# Nanobody mutations against a HicB-family protein

The target's only tryptophan lies in a loop just ahead of a pair of helical glutamates, in a site that also takes in several strands and a second helix. The target is a predicted nuclease of the RNase H fold, HicB family, from Methylobacteriaceae, and the sequence may cover only one domain. The binder is a 121-residue nanobody. All structures and outcomes here come from computation, with nothing measured in an assay.

Target sequence: MQGYIAIIQPPDSSGEYAVVFPDVPGCASCGETFASAVEAGREALSLHLGSMRADGEALPVARSYETILADPDWAEERQGATLQLITPRALTGERVRVNITIDKGLLRQADEAAQARGLTRSGLIEDALAATIGA

Starting nanobody: EVQLVESGGGTVQPGGSLRLSCEVSGTIGLFVNMGWDRQAPGKQRELVATIYSSGRTEYADSVKGRFAISRDKDKNTVYLEMNNLKPEDTAVYYCDVKTIRRGRLKVSDSWGQGTQVTVSS

Predicted starting complex, target first:
Amino acid sequence: MQGYIAIIQPPDSSGEYAVVFPDVPGCASCGETFASAVEAGREALSLHLGSMRADGEALPVARSYETILADPDWAEERQGATLQLITPRALTGERVRVNITIDKGLLRQADEAAQARGLTRSGLIEDALAATIGA
Amino acid sequence: EVQLVESGGGTVQPGGSLRLSCEVSGTIGLFVNMGWDRQAPGKQRELVATIYSSGRTEYADSVKGRFAISRDKDKNTVYLEMNNLKPEDTAVYYCDVKTIRRGRLKVSDSWGQGTQVTVSS
């Protein structure tokens, strides 16, 4: 997955971190902690890029850390900020068939949990994988 | 530098519907989210609904399935459609917005201008 550099500004009077993406105009997030701001940024980035793909648009060109660091257009936003590479979630909207072997008892429990949540088996598995890998 | 004006409140009978509007004006930075809170007399302010720049929405459990938040990007306006209103929905409703300008998060609301919703028979 192609990552994009985020500029993450620490809290001021708002009490929250601010996240912007120089190469993804219109994509922004915030969070009460650095970690939650990064995760909200990953979500915002993933949805923004997903919308672009759904509309048939080319994804923005991702510039390097060094290029963003040197870009004068972003000098003010970088002041006091952290620059971090944020990679969108792996969910591309394209589904592929995979074969796995799982403990029969665990699979039964997973099917029961999926049914209780209104999900298919595949849907539950995707949610669990996304949660485990931080997607 | 951002001003929020709520409107659309009123008095309705139980089961009725209302549509609240929140118009955002002024120097608006990069949009992060916008939402509605409410405060009933003697109660703490409660988050009702939020819409994010991605279009994703979130709702308080007490209003899920009855309220719908939406955004008109051309008018910088957020709407709250409230259906099947109940007496417990009686409150002053406030909107708020989070934006980023020059890399910094700004939180704006209109605590003094909220709109009253009253549900009574």

Numbering runs sequentially along each chain, without an antibody scheme. Every mutation is in the binder, and each variant is compared with the baseline, the best design up to that point.

## Leu30Ala

Leu30 in CDR1 rests against target Val20, Gly26 and Ala28. With alanine here, predicted affinity decreases. The methyl group only grazes target Val20 and Ala28, so it is probably too short to cover this nonpolar patch.

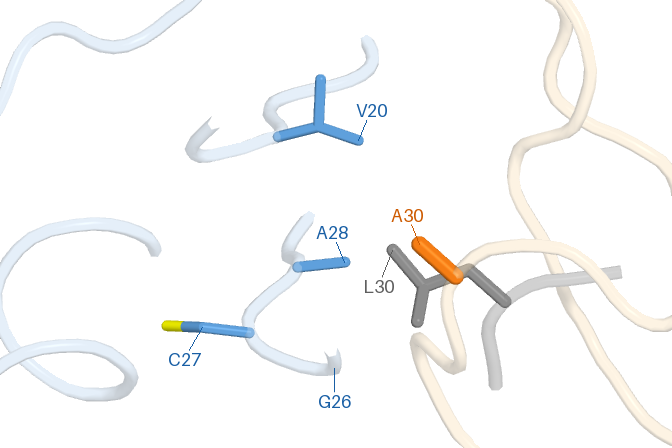
Leu30Ala beside target Val20, Gly26 and Ala28, with the old side chain gray, the new one orange and target residues blue. In every panel, a dashed line is a polar contact in that particular model; the text follows the consensus of the predictions, so the two can differ.

## Gly103Ala and Leu105Ile

In CDR3, Gly103 brushes target Gln9, Ala18 and Glu77, while Leu105 lies against target Ser14, Glu16 and Cys30. The pair is disfavored by the calculation. No reliable binding mode emerges, so contacts cannot show which mutation is responsible.

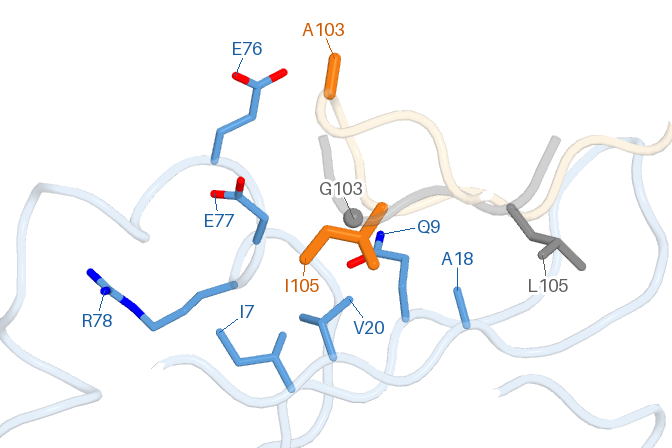
Gly103Ala and Leu105Ile laid onto the baseline pose, near target Gln9, Val20 and Glu77.

## Phe31His

Phe31 in CDR1 makes only glancing contact with target Ala28. The histidine variant is expected to be a much weaker binder, and its placement is uncertain. So small a contact does not explain this; the phenyl ring may instead support the shape of CDR1.

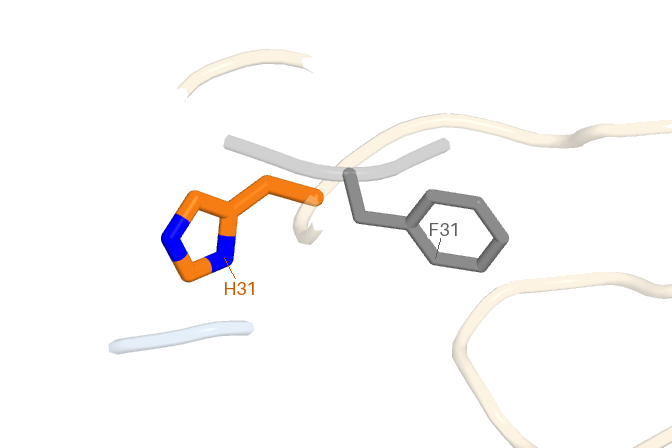
Phe31His laid onto the baseline pose, with no target residue close enough to draw.

## Gly103His

This time Gly103, with its faint contacts to target Gln9, Ala18 and Glu77, changes alone. Predicted affinity increases, and the variant becomes the baseline.

His103 lies against target Glu76 and hydrogen-bonds to it, while its backbone bonds to target Glu77. Binder Arg102 gains contact with target Trp74 and a salt bridge to Glu77. Better anchoring of CDR3 on this acidic stretch plausibly outweighs some lost CDR1 packing.

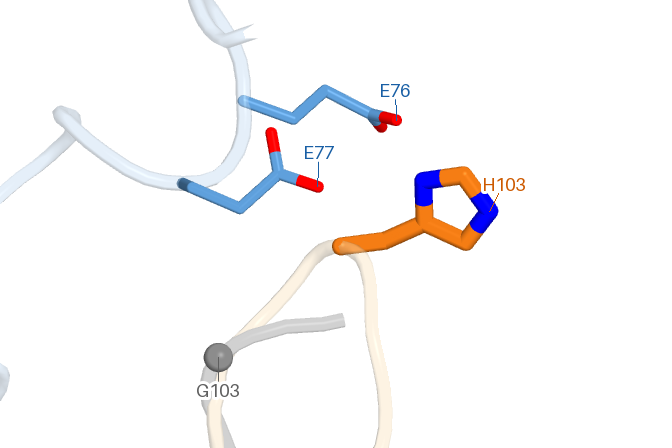
Gly103His at target Glu76 and Glu77, with the old binder laid onto the new pose.

## Val107Trp

Val107 in CDR3 sits against target Glu16 and Ala18. Tryptophan is predicted to be very harmful, and the complex no longer settles into a dependable arrangement. The indole is probably too bulky for the space.

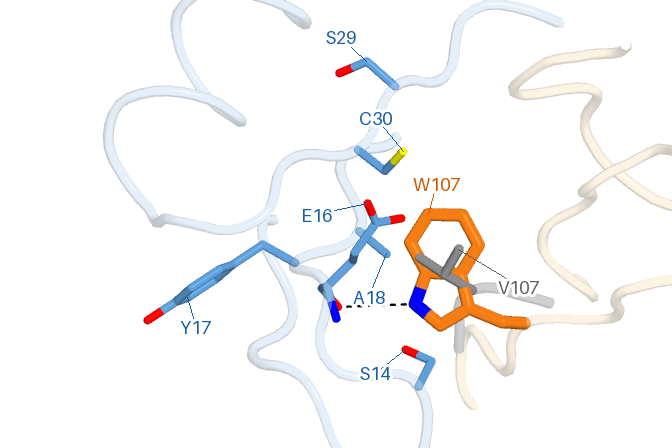
Val107Trp near target Glu16, Ala18 and Cys30.

## Val32Ile and Arg104Ser

Val32 in CDR1 contacts target Ser29, and Arg104 in CDR3 just reaches target Gln9. Together the mutations are predicted to be harmless but bring no clear gain, so the baseline stays.

Ile32 extends to target Cys30, and Ser104 remains marginal. Binder Arg102 loses target Trp74, and His103 loses its hydrogen bond to target Glu76. Gains and losses may cancel.

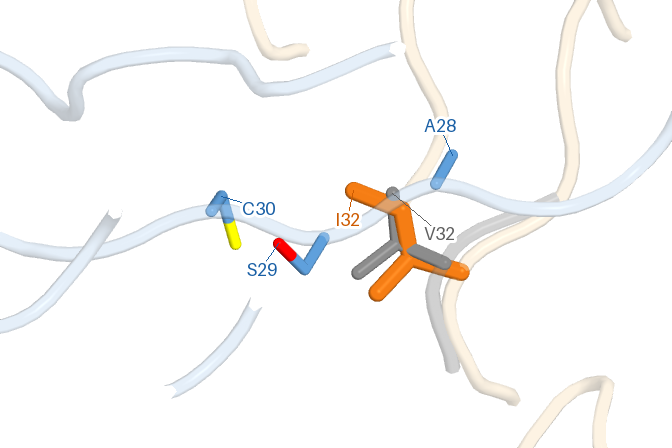
Val32Ile beside target Ala28, Ser29 and Cys30.

## Ser54Gly, His103Gly, Val107Ile and Asp109Arg

Ser54 in CDR2 touches target Leu47. In CDR3, His103 engages target Glu76 and Glu77, Val107 meets target Glu16 and Ala18, and Asp109 has no lasting partner. The combination outperforms the baseline in silico and replaces it.

The Gly54 backbone hydrogen-bonds to target His48. Gly103 keeps the backbone bonds to target Glu77, so these do not require histidine. Ile107 adds packing with target Ser14 and Cys30 and a backbone bond to Asp12, while Arg109 finds no steady partner. A closer fit in CDR2 and CDR3 is plausible, but no single mutation can take the credit.

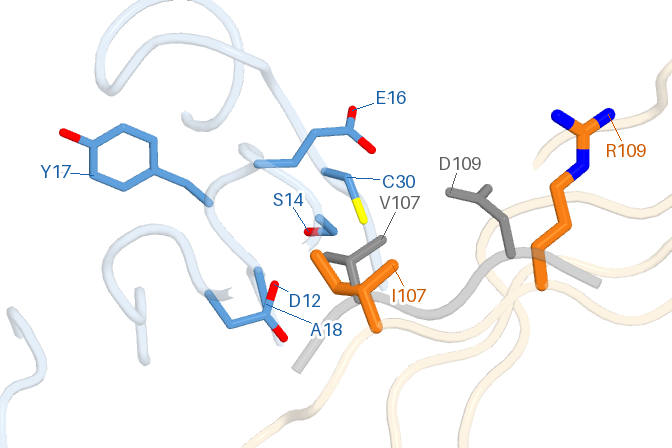
Val107Ile and Asp109Arg, with target Asp12, Ser14, Glu16, Ala18 and Cys30.

## Gly55Asp and Leu105Phe

Gly55 in CDR2 has no persistent target contact, and Leu105 now lies against target Gln9, Val20 and Glu77. This variant is expected to be a weaker binder.

Phe105 also reaches target Ile7 and Ala18, and Asp55 stays unpartnered. However, binder Gly103 loses its main-chain pairing with target Glu77, and binder Ser53 its bond to the target Ala28 backbone. Either mutation could be disturbing the loops, and the broader packing does not appear to compensate.

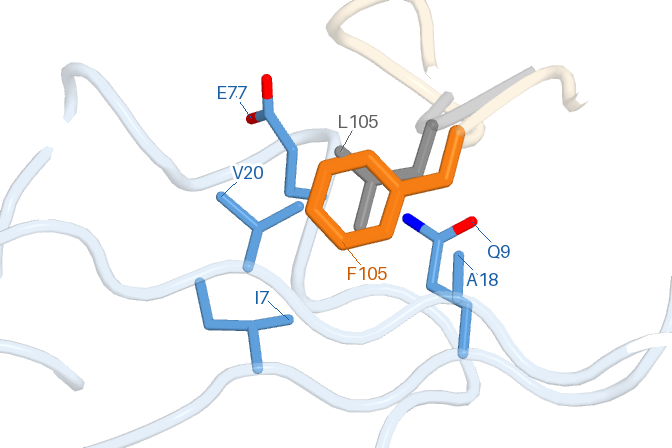
Leu105Phe among target Ile7, Gln9, Ala18, Val20 and Glu77.

## Gly54Lys

Gly54 bonds through its backbone to target His48. Lysine is disfavored by the calculation. It lies along target Leu47, His48 and Ser51, but the backbone bond disappears, as do those from binder Ser53 to target Gly26 and Ala28. A side chain here seems to hinder the close approach of CDR2.

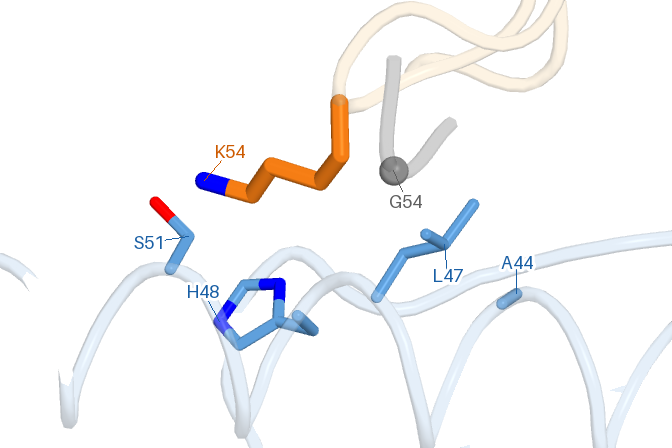
Gly54Lys beside target Leu47, His48 and Ser51.

## Ser53Ile, Gly54His, Gly103Tyr and Ile107Met

In CDR2, Ser53 hydrogen-bonds to target His48 and the backbone of Gly26 and Ala28, and Gly54 also bonds to His48. Gly103 bonds to target Glu77, while Ile107 contacts target Asp12, Ser14, Glu16, Ala18 and Cys30. Predicted affinity decreases sharply.

Ile53, lacking a hydroxyl, only skims target Ala28. His54 rests on target Glu43 and Leu47, Tyr103 rests on target Glu76, and Met107 keeps the old packing. The listed hydrogen bonds all vanish, a likely cost that cannot be assigned to one mutation.

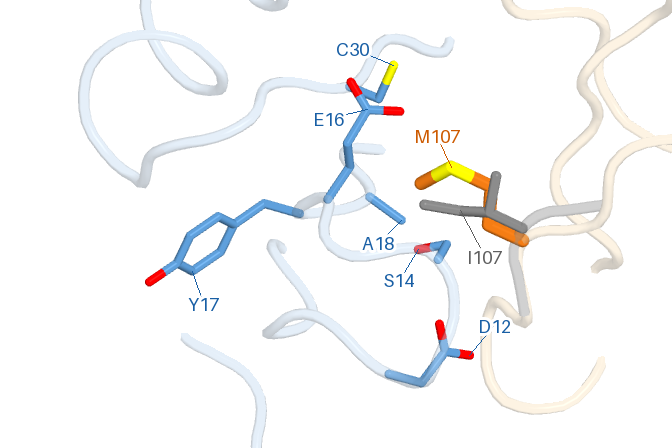
Ile107Met near target Ser14, Glu16, Ala18 and Cys30.

## Ile28Asp and Val32Ile

In CDR1, Ile28 makes no stable target contact, while Val32 touches target Ser29 and Cys30. The pair is favored by the calculation and becomes the baseline.

Ile32 and binder Ser53 both gain packing with target Ala28, although binder Leu30 loses it and CDR3 gives up some contact with target Cys30. Asp28 has no steady partner. Isoleucine may cover the strand better, but it brought no net gain alongside Arg104Ser, so Asp28 or the altered background may matter too.

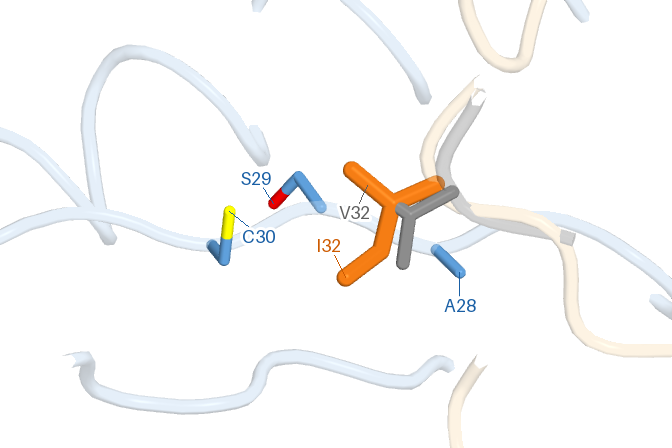
Val32Ile against target Ala28, Ser29 and Cys30.

## Gly54Asn, Arg56Gln, Gly103Ser and Arg104Gly

Gly54 bonds to target His48, and Arg56 in CDR2 forms a salt bridge with target Glu43. Gly103 and Arg104 hydrogen-bond to target Glu77 and Gln79, respectively. The variant underperforms badly in silico.

Asn54 meets target Glu43 and Leu47, Gln56 contacts target Arg95 and Thr120, and Ser103 and Gly104 scarcely reach the target. Removing positive charge from an acidic site while loosening the CDR3 tip probably contributes.

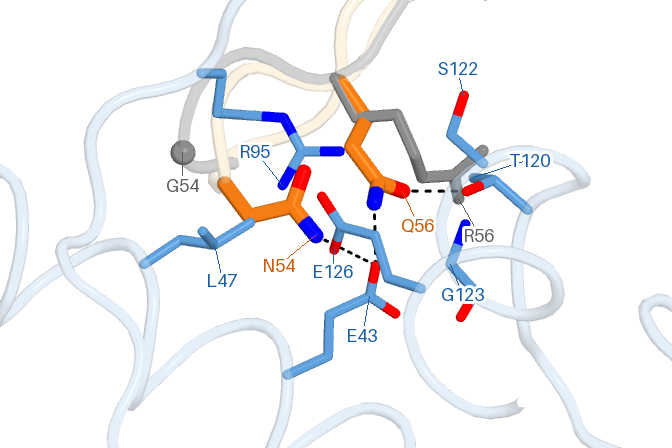
Gly54Asn and Arg56Gln with target Glu43, Leu47, Arg95 and Thr120, the old binder laid onto the new pose.

## Gly54Arg, Lys98Gln, Gly103Asp and Leu105Ser

Gly54 and Gly103 bond to target His48 and Glu77, respectively. Lys98 in CDR3 forms a salt bridge with target Glu16, and Leu105 nestles among target Ile7, Gln9, Val20 and Glu77. The set is predicted to be harmful.

The nanobody docks differently. Arg54 pairs with target Asp12, Gln98 bonds to the target Ala28 backbone, and Asp103 and Ser105 have no steady contacts. Losing several anchors together may make the earlier orientation untenable.

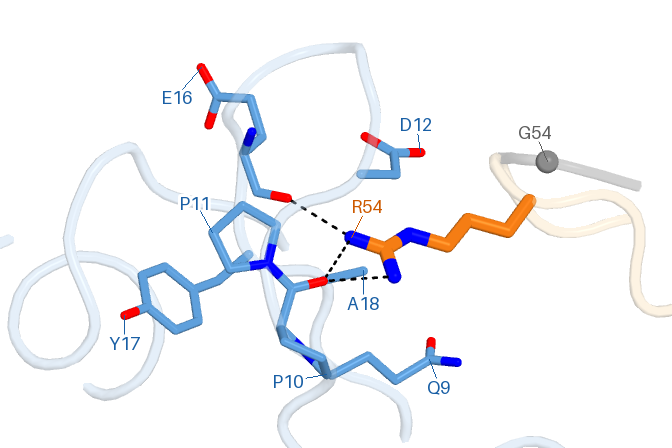
Gly54Arg near target Gln9, Asp12, Glu16 and Ala18, with the old binder laid onto the new pose.

## Arg104Leu and Leu105Ile

Arg104 hydrogen-bonds to target Gln79, beside Leu105 on target Ile7, Gln9, Val20 and Glu77. Changing both gives what is expected to be a far weaker binder.

Leu104 cannot make the side-chain bond and only grazes target Glu76. Ile105 loses target Ile7 and Val20, and binder Gly103 loses its main-chain pairing with target Glu77. Branching near the backbone may suit position 105 poorly, though Leu105Ile is never tested alone.

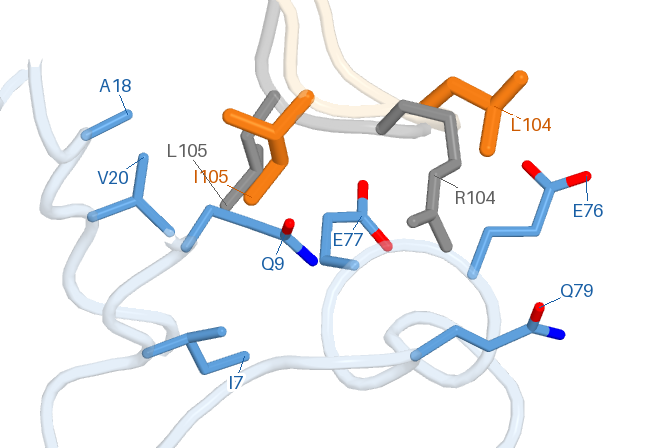
Arg104Leu and Leu105Ile near target Ile7, Val20, Glu77 and Gln79.

## Arg102Tyr

Arg102 in CDR3 lies against target Trp74, bonds to the Asp73 backbone and forms a salt bridge with Glu77. With tyrosine, predicted affinity decreases. Only the packing with target Trp74 survives, suggesting that this spot rewards charge and hydrogen bonding beyond what an aromatic contact offers.

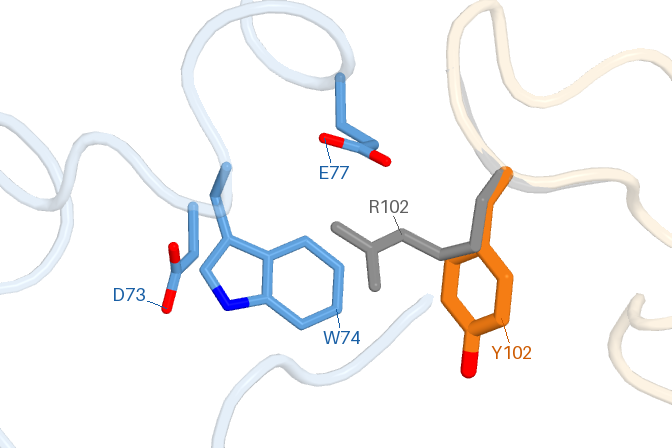
Arg102Tyr beside target Asp73, Trp74 and Glu77.

## Leu30Val, Ile100Leu, Gly103Arg and Ile107Leu

Leu30 touches target Val20 and Gly26, and Ile100 in CDR3 touches target Ala18 and Val20. Gly103 bonds to target Glu77, and Ile107 covers target Ser14, Glu16 and Ala18. The calculation strongly disfavors this combination.

Arg103 keeps the backbone bonds and adds target Asp73 and Glu76. But Val30 and Leu100 both lose target Val20, and Leu107 trades target Ala18 for Cys30. Poorer hydrophobic fit is a likely cause, though the mutations are not separated.

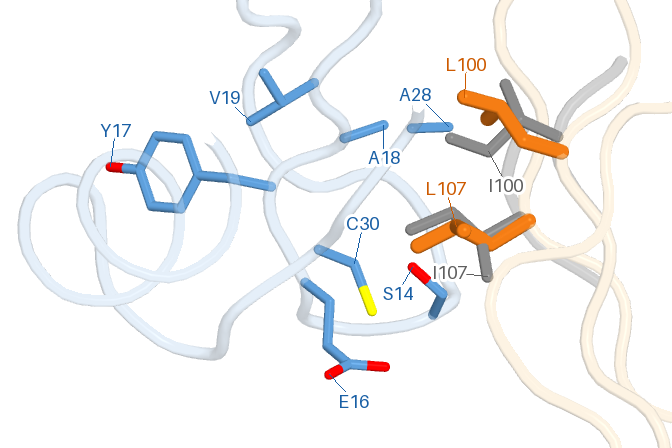
Ile100Leu and Ile107Leu near target Ser14, Glu16, Ala18 and Cys30.

## Gly54His

Gly54, with its backbone bond to target His48, now becomes histidine with no other change. The mutation is predicted to be very harmful. His54 rests on target Ala44 and Leu47 without that bond, and binder Ser53 and Leu30 lose contacts with target Gly26. As with lysine, added bulk seems to displace CDR2.

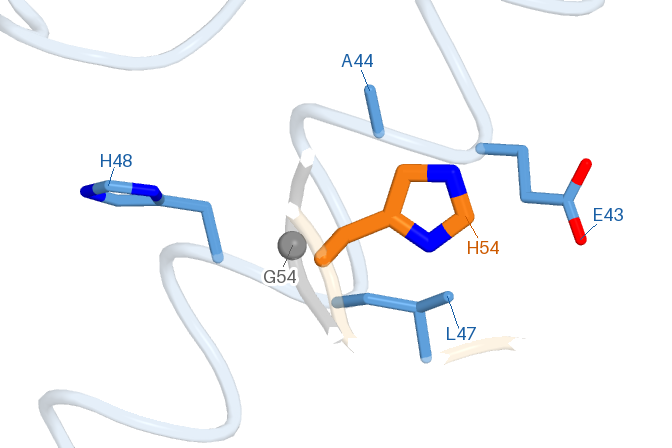
Gly54His beside target Ala44, Leu47 and His48.

## The resulting design

The best design carries Ile28Asp, Val32Ile, Ser54Gly, Val107Ile and Asp109Arg, with position 103 back at glycine. Its modelled interface is confident, and it is expected to be a much stronger binder than the starting nanobody.

Final nanobody: EVQLVESGGGTVQPGGSLRLSCEVSGTDGLFINMGWDRQAPGKQRELVATIYSGGRTEYADSVKGRFAISRDKDKNTVYLEMNNLKPEDTAVYYCDVKTIRRGRLKISRSWGQGTQVTVSS

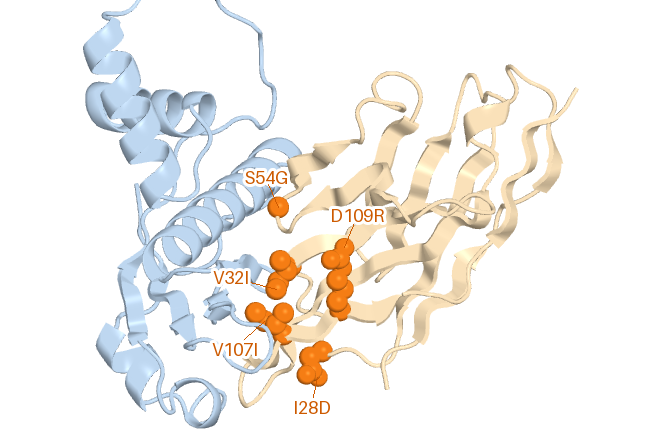
The final complex, target pale blue and binder pale orange, with side chains that differ from the start as orange spheres.

## What the predictions favor

On the target's strands, the predictions favor closely fitted aliphatic side chains. Binder Leu30, Ile100 and Leu105 surround target Val20, Ile32 covers target Ala28 to Cys30, and Ile107 lies over target Glu16 and Ala18. Alanine at 30 and tryptophan at 107 are disfavored, as are the combinations that replace Leu105.

Near target His48, they favor small residues: binder Ser53 for its hydroxyl and Gly54 for its close backbone approach. Lysine and histidine at 54 are best avoided. At binder position 103, glycine and histidine can each support backbone bonding to target Glu77.

The acidic residues are met by positive charges: binder Arg56 with target Glu43, Lys98 with Glu16, framework Lys73 with Asp55, and Arg102 with Glu77 beside Trp74. Only Arg102 is tested alone. Binder Arg104 adds a hydrogen bond to target Gln79, and Phe31 is worth keeping despite its minimal contact. Overall, the predictions disfavor extra packing that comes at the expense of the CDR2 and CDR3 hydrogen bonds.